Substitutions in a nanobody against a Cytophagales RNA-binding protein

The target was an RNA-binding protein from Cytophagales, or possibly one domain of it: MKKPSKSENSRRADIVSLKDSIQSLLKAYRLQGKLNEVTVVGSWEKVMGKAVALKTQEVYVSNGKLFVRLSSAPLKHELVMAKTRVMQLINDEVGEAVIKEVVFL

The starting nanobody, numbered sequentially rather than by an antibody scheme, was: EVQLVESGGGLVQPGGSLRLSCAASGFTFRRYEMSWVRQAPGKGLEWVAVITPYGIVSDYVDSVKGRFTISRDNAKKSLYLQMNSLRAEDTAVYYCARVSGGDTESVEGVDVRGQGTLVTVSS

Predicted complex (target, then binder):
């Protein structure tokens, strides 16, 4: 009873293992991206407090931008004036510069 | 032990000003919304103002908008209420309050408050 040649079995096992490793790395990058988004969204309430969070209809991250929809036009106007400070506080809370811009919808 | 200690109350004439202070201890001050609530003689507790953990946003009950300013200093773990153009209806015991409930613009979101400081506005 003979095993397949070592070079053919080793090359096929290497190819399958490489493909599995690449897919695992891609999954890890996708999971890390989703985790960063969840972390940034969670940071919104921590930084802005419950009063602002209760008036927040939607908050999500896309392309390094934090999008925020507010139910209060006066609050939106006030926060537009503080965009840079909001961005800095969010990035500080997350611990890295994930957000490069804040967009109020 | 969570403690909130108010000061700065007193007797003042209508149109006058007072600045209330609140010293906080026993918790991570910068993590909490803070509020001022008040109780006029013979009345229930009324929410007055709230400020976000880093002071970016504040909001007020309509009757004090434009006259009162809430502020905080996270380094000193202190909350303030500047009261200008005081009126007789502002007479109350004012309480510094920590907010942990979902309704931050009402007294029902308050989980801890201090002993209060009396503000009397009278001729």
């Amino acid at each position: 009873m003979k095993k397949p040649s070592k070079s053919e079995n080793s090359r096929r096992a290497d190819i399958v293992s490489l493909k599995d490793s690449i897919q695992s790395l891609l999954k890890a990058y996708r999971l890390q991206g989703k985790l960063n988004e969840v972390t940034v969204v969670g940071s919104w309430e921590k930084v802005m407090g419950k009063a602002v969070a209760l008036k927040t209809q939607e908050v999500y991250v896309s392309n390094g931008k934090l999008f925020v929809r507010l139910s209060s036009a006066p609050l939106k106007h006030e926060l537009v004036m503080a965009k840079t400070r909001v961005m800095q506080l969010i990035n500080d809370e997350v611990g890295e510069a994930v957000i490069k811009e804040v967009v109020f919808l | 032990e969570v403690q909130l200690v108010e000061s700065g109350g007193g007797l003042v004439q209508p149109g006058g000003s007072l600045r209330l202070s609140c010293a906080a201890s026993g918790f991570t001050f910068r993590r909490y919304e803070m509020s001022w609530v008040r109780q006029a003689p013979g009345k229930g507790l009324e929410w007055v103002a709230v400020i976000t953990p880093y002071g970016i946003v504040s909001d007020y009950v309509d009757s004090v908008k434009g006259r009162f300013t809430i502020s905080r200093d996270n380094a000193k773990k202190s909350l303030y209420l500047q009261m200008n153009s005081l009126r007789a209806e502002d007479t109350a015991v004012y309480y510094c309050a920590r907010v942990s409930g979902g309704d931050t613009e009402s007294v029902e979101g308050v989980d801890v408050r201090g002993q209060g400081t009396l503000v009397t506005v009278s001729s």

All structures and outcomes here were computed predictions, untested by experiment.

The first candidate was Glu33→Gln/Tyr54→Leu. The binder's Glu33, in CDR1, lay against target Gly49 and Lys50 and hydrogen-bonded to the backbone of Lys50 and Ala51. Its Tyr54, in CDR2, rested on target Val47 and Leu89, with a backbone hydrogen bond to Arg85. With the pair introduced, predicted affinity fell. No reliable pose emerged to show which substitution was responsible.

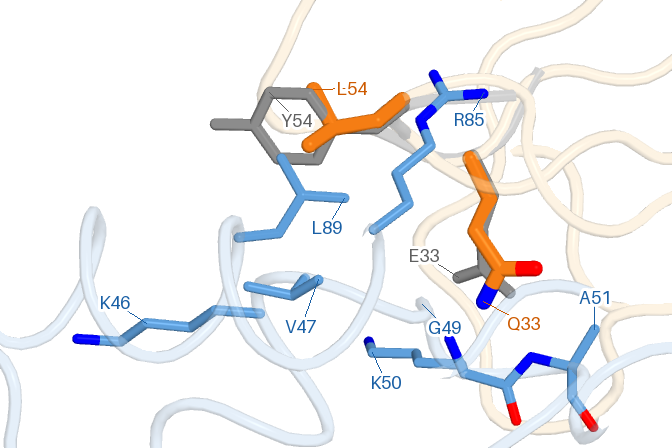
Glu33→Gln/Tyr54→Leu overlaid on the incumbent's pose near target Val47, Lys50 and Leu89, with old side chains gray, new ones orange and target residues blue. Here and below, any dashes link polar atoms that lie close in one sampled model; the text counts only contacts that most of the models share.

Glu33→Gln/Thr104→Trp changed the same glutamate along with a CDR3 threonine that touched target Ala51. The predicted effect on binding was essentially nil, and the starting design stayed. Gln33 kept the hydrogen bond to Ala51 but lost that to Lys50, while Trp104 spread over target Ala51, Val52 and Lys55. A gain and a loss may have cancelled.

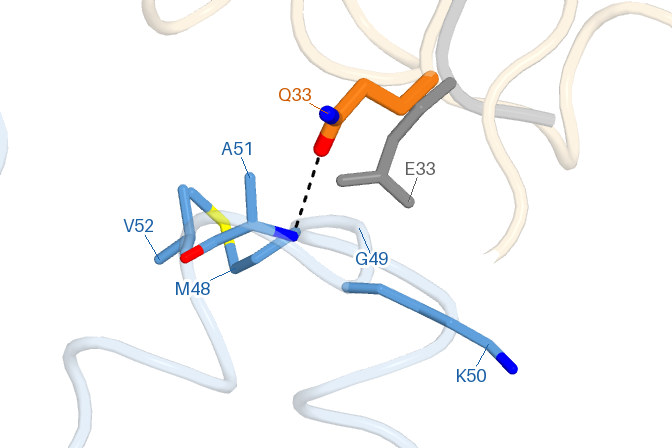
Glu33→Gln beside target Gly49, Lys50 and Ala51.

In Pro53→Ile/Gly102→Trp, the proline had sat against target Gly49 and the glycine had grazed Leu54. Of the two designs, the incumbent was the better predicted binder. The variant could not be placed with confidence. Proline may shape CDR2 for a close approach to the target backbone, though the bulky tryptophan could also have been responsible.

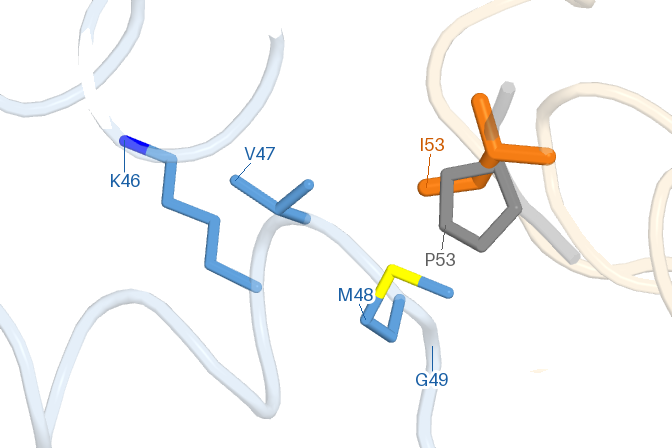
Pro53→Ile beside target Met48 and Gly49.

Pro53→Val/Tyr54→Val replaced the neighbors that covered target Gly49, Val47 and Leu89. Modeling suggested that the binder lost affinity. Its pose was uncertain, but adjacent β-branched residues could have altered the turn, and valine lacks tyrosine's reach.

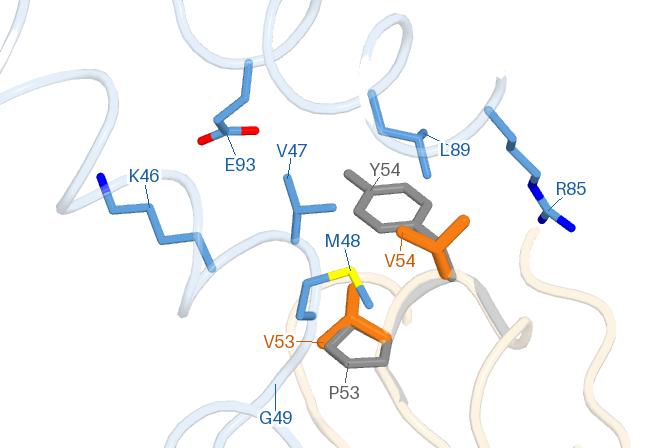
Pro53→Val/Tyr54→Val overlaid on the incumbent's pose near target Val47, Gly49 and Leu89.

Arg31→Tyr/Thr104→Ile changed a CDR1 arginine with no persistent target contact and the threonine on target Ala51. With these in place, computed affinity dropped. There was no dependable pose, and the old contacts offered little explanation.

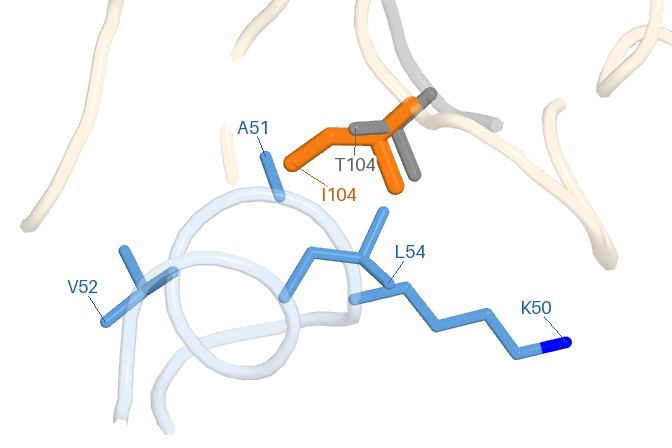
Thr104→Ile overlaid on the incumbent's pose near target Lys50 and Ala51.

Arg31→Tyr/Glu105→Gln paired that arginine substitution with one at a CDR3 glutamate that only brushed target Lys55. The predicted effect on binding was unfavorable. No clear binding mode was found, although neither original residue had appeared to contribute much.

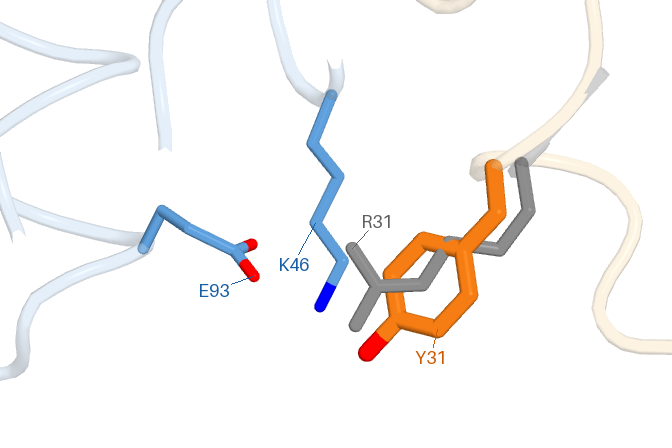
Arg31→Tyr near target Lys46 and Glu93.

Next came Ile56→Trp/Ser100→Asp. The isoleucine nestled among target Met48, Arg85 and Leu89, and the serine made a backbone hydrogen bond to target Lys50. The incumbent was predicted to bind better than this variant, whose placement was unresolved. An indole may have been too large for that patch, but the aspartate's share was unknown.

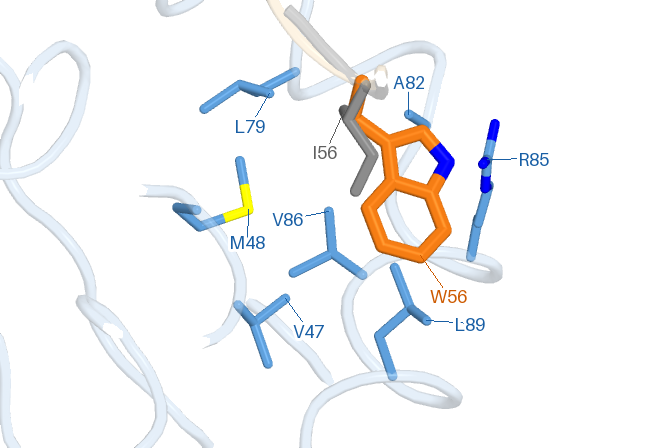
Ile56→Trp overlaid on the incumbent's pose near target Met48, Arg85 and Leu89.

Arg31→Ser/Val57→Ala shortened both the unengaged arginine and a CDR2 valine lying against target Leu75. In the model, the binder lost affinity and had no well-defined pose. Trimming the valine plausibly removed hydrophobic contact, although losing Arg31 had by now accompanied several declines.

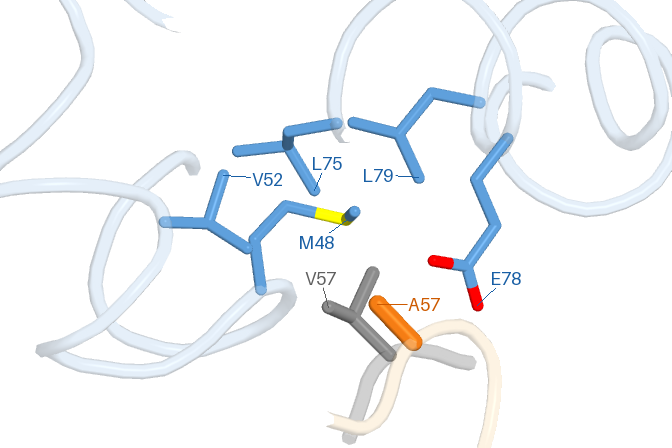
Val57→Ala near target Val52, Leu75 and Leu79.

Arg31→Tyr/Thr104→Asp again replaced the arginine, this time putting an acid where threonine met target Ala51. With both introduced, expected affinity fell. No trustworthy pose was available to separate their effects.

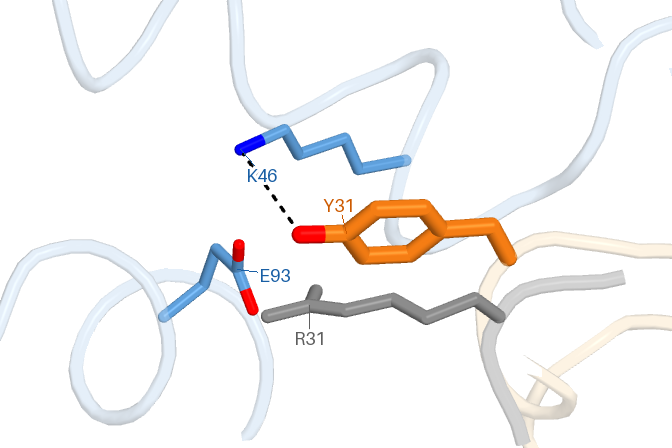
Arg31→Tyr with target Lys46 and Glu93.

Tyr54→Trp/Gly101→Gln enlarged the ring on target Val47 and Leu89 and added a side chain to a glycine that skimmed target Lys50. The computed effect on binding was adverse, and the docking was uncertain. Either the larger ring fitted poorly or, just as plausibly, CDR3 needed glycine's flexibility there.

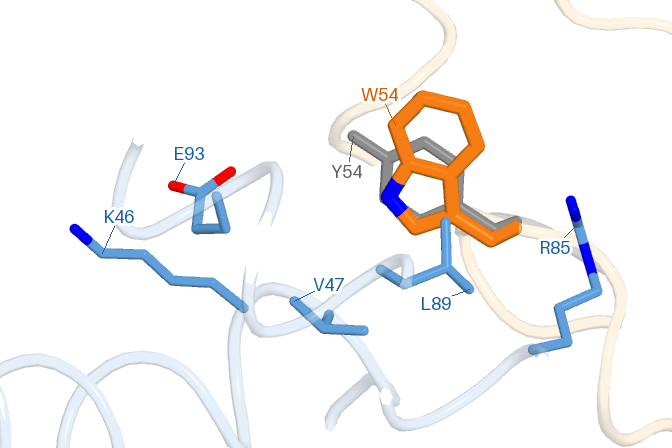
Tyr54→Trp near target Val47, Arg85 and Leu89.

Arg31→Tyr/Pro53→Glu removed the unpaired arginine and the proline on target Gly49. Of the two designs, the prediction favored the incumbent. The variant had no convincing pose, consistent with a structural role for the proline, though the change at 31 confounded that reading.

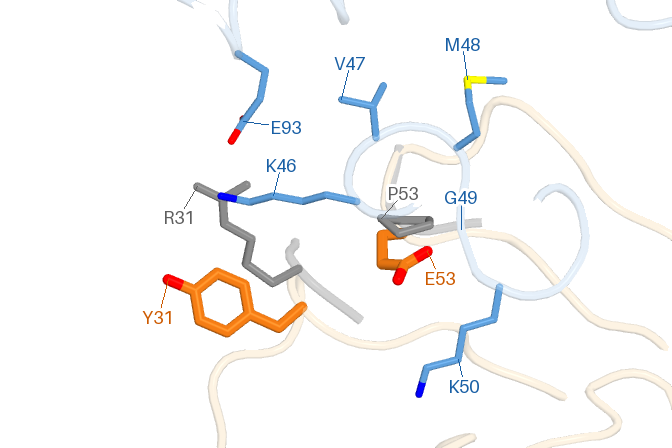
Arg31→Tyr/Pro53→Glu near target Lys46, Gly49 and Glu93.

Ile56→Ser/Gly101→Gln altered the isoleucine among target Met48, Arg85 and Leu89 and the glycine near Lys50. Modeling suggested a loss of affinity, with no settled pose. If position 56 was the cause, serine and tryptophan together pointed to a need for a medium-sized hydrophobic side chain.

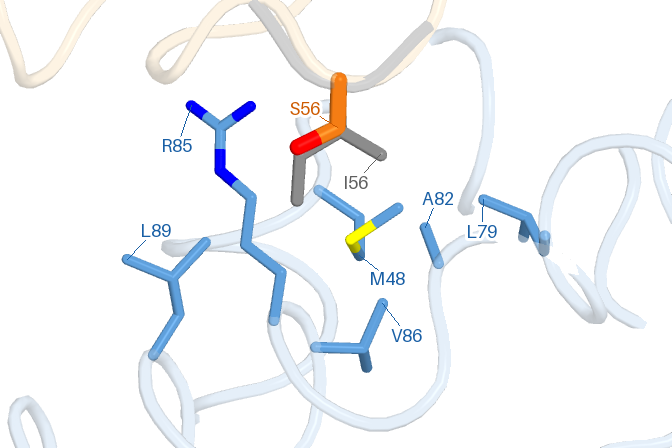
Ile56→Ser overlaid on the incumbent's pose near target Met48, Arg85 and Leu89.

Glu33→Leu/Ser100→Arg replaced residues that each hydrogen-bonded with target Lys50. With this pair introduced, predicted affinity declined. The new contacts could not be assigned, but leucine's side chain cannot accept hydrogen bonds, and arginine may have been repelled by the lysine.

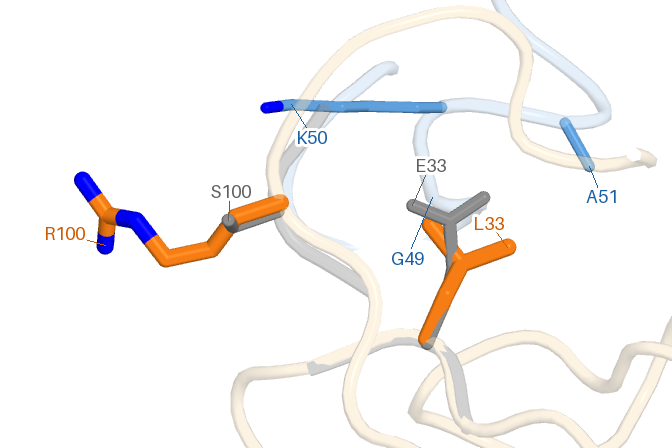
Glu33→Leu/Ser100→Arg overlaid on the incumbent's pose near target Gly49, Lys50 and Ala51.

Thr104→Asp/Glu105→Arg changed the threonine on target Ala51 and the glutamate at the edge of Lys55. The predicted effect on binding was about neutral, and the incumbent stayed. Asp104 touched Ala51 and hydrogen-bonded to its backbone, while Arg105 brought like charge close to Lys55, and the binder's Ile56 lost contact with target Arg85. Those costs may have offset the new bond.

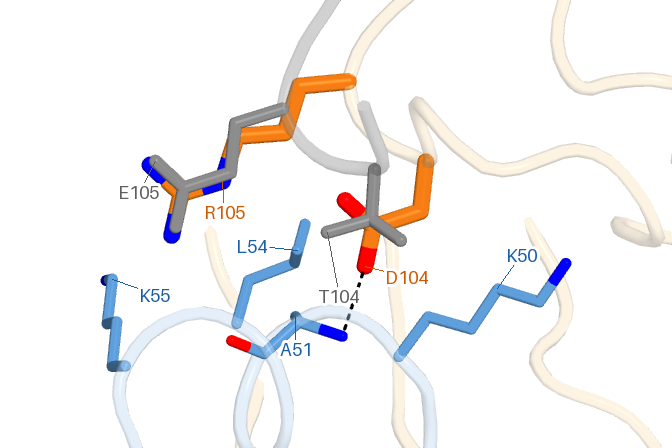
Thr104→Asp/Glu105→Arg beside target Ala51 and Lys55.

Thr104→Gln/Glu105→Ser put neutral polar residues at the same sites by target Ala51 and Lys55. Between this variant and the incumbent, the better modeled binder was the incumbent. Without a reliable pose, it was unclear why this pair fared worse than the charged one.

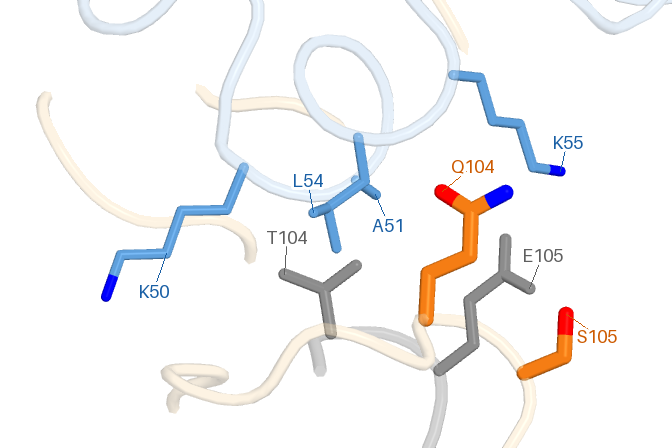
Thr104→Gln/Glu105→Ser beside target Ala51 and Lys55.

Glu33→Asp/Gly102→Pro shortened the acid that held the target backbone at Lys50 and Ala51 and replaced the glycine grazing target Leu54. Modeling suggested a large gain in affinity, and this became the incumbent. Asp33 kept the glutamate's contacts, and Pro102 only brushed target Lys50 and Leu54, so contacts alone did not explain the gain. A shorter acid and a stiffer CDR3 could each have lowered the entropic cost of binding, but neither was tried alone.

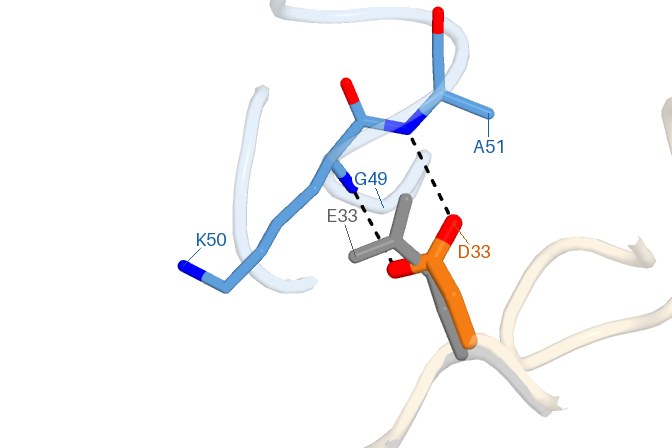
Glu33→Asp beside target Gly49, Lys50 and Ala51.

On that background, Pro53→Asp/Glu105→Gln replaced the proline on target Gly49 and the glutamate, which now formed a salt bridge with target Lys55. With these introduced, predicted affinity fell sharply, and no credible pose remained. Loss of the charge pair, a loosened CDR2 turn or both could have been responsible.

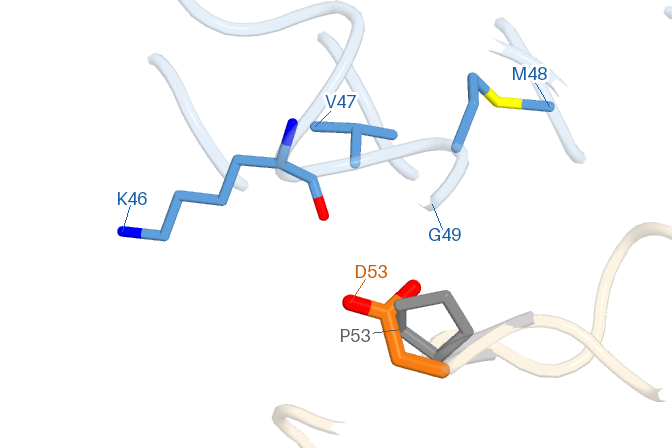
Pro53→Asp beside target Met48 and Gly49.

Asp59→Trp/Gly109→Ser replaced a CDR2 aspartate, also salt-bridged to target Lys55, and a CDR3 glycine with no lasting target contact. The predicted effect on binding was favorable, and both substitutions were kept. Trp59 lay against target Ala51 and Leu75, while Ser109 remained unengaged. The binder's Pro53 gained contact with target Met48, and its Val57 lost contact with Val52. The new hydrophobic packing probably outweighed the salt bridge, although an indirect contribution from the serine could not be excluded.

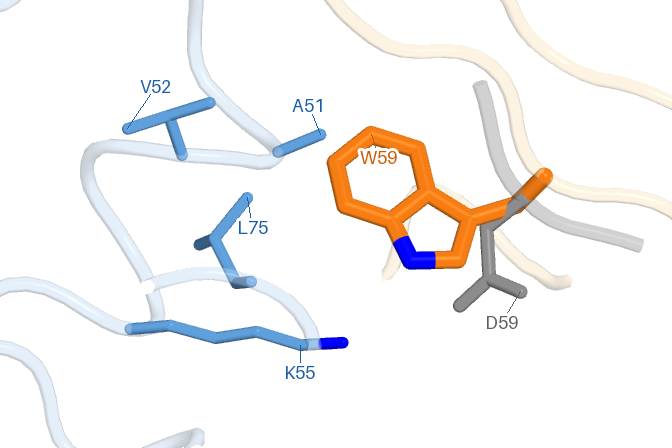
Asp59→Trp near target Ala51, Lys55 and Leu75.

The best design overall carried Glu33→Asp/Asp59→Trp/Gly102→Pro/Gly109→Ser and was predicted to bind far better than the start: EVQLVESGGGLVQPGGSLRLSCAASGFTFRRYDMSWVRQAPGKGLEWVAVITPYGIVSWYVDSVKGRFTISRDNAKKSLYLQMNSLRAEDTAVYYCARVSGPDTESVESVDVRGQGTLVTVSS

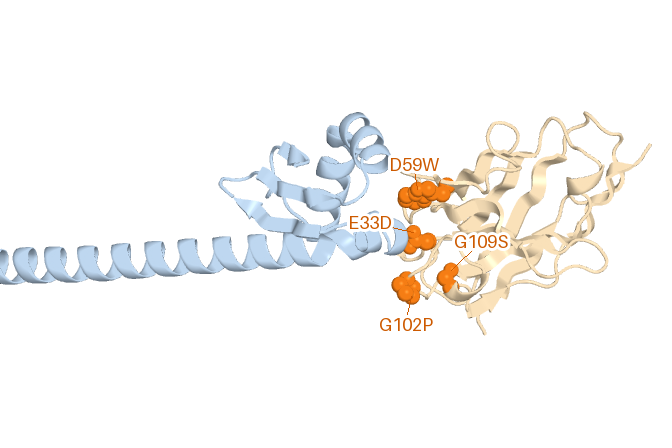
The final complex, with the target pale blue, the binder pale orange and side chains that differ from the start as orange spheres.

Taken together, the predictions favored a binder that held the target backbone at Lys50 and Ala51 with a short acid at position 33 and covered the neighboring helical surface with a hydrophobic CDR2. That meant Pro53 on target Met48 and Gly49, Tyr54 on Val47 and Leu89, Ile56 among Met48, Arg85 and Leu89, Val57 on Leu75, and Trp59 across Ala51 and Leu75. Complementary charges completed the final model, with the binder's Arg31 paired to target Glu93 and its Glu105 to Lys55. In CDR3, proline at 102 accompanied the largest gain, while position 104, against target Lys50 and Ala51, accepted tryptophan or aspartate in some pairings.

The predictions disfavored every candidate that replaced Arg31, Pro53, Tyr54, Ile56, Val57, Ser100 or Gly101, as well as the one with leucine at 33. Because substitutions always came in pairs, these were cautions rather than separately established requirements. The favored course was to keep a hydrogen-bond acceptor at 33, avoid resizing the existing CDR2 contacts, and add aromatic surface beside them at 59.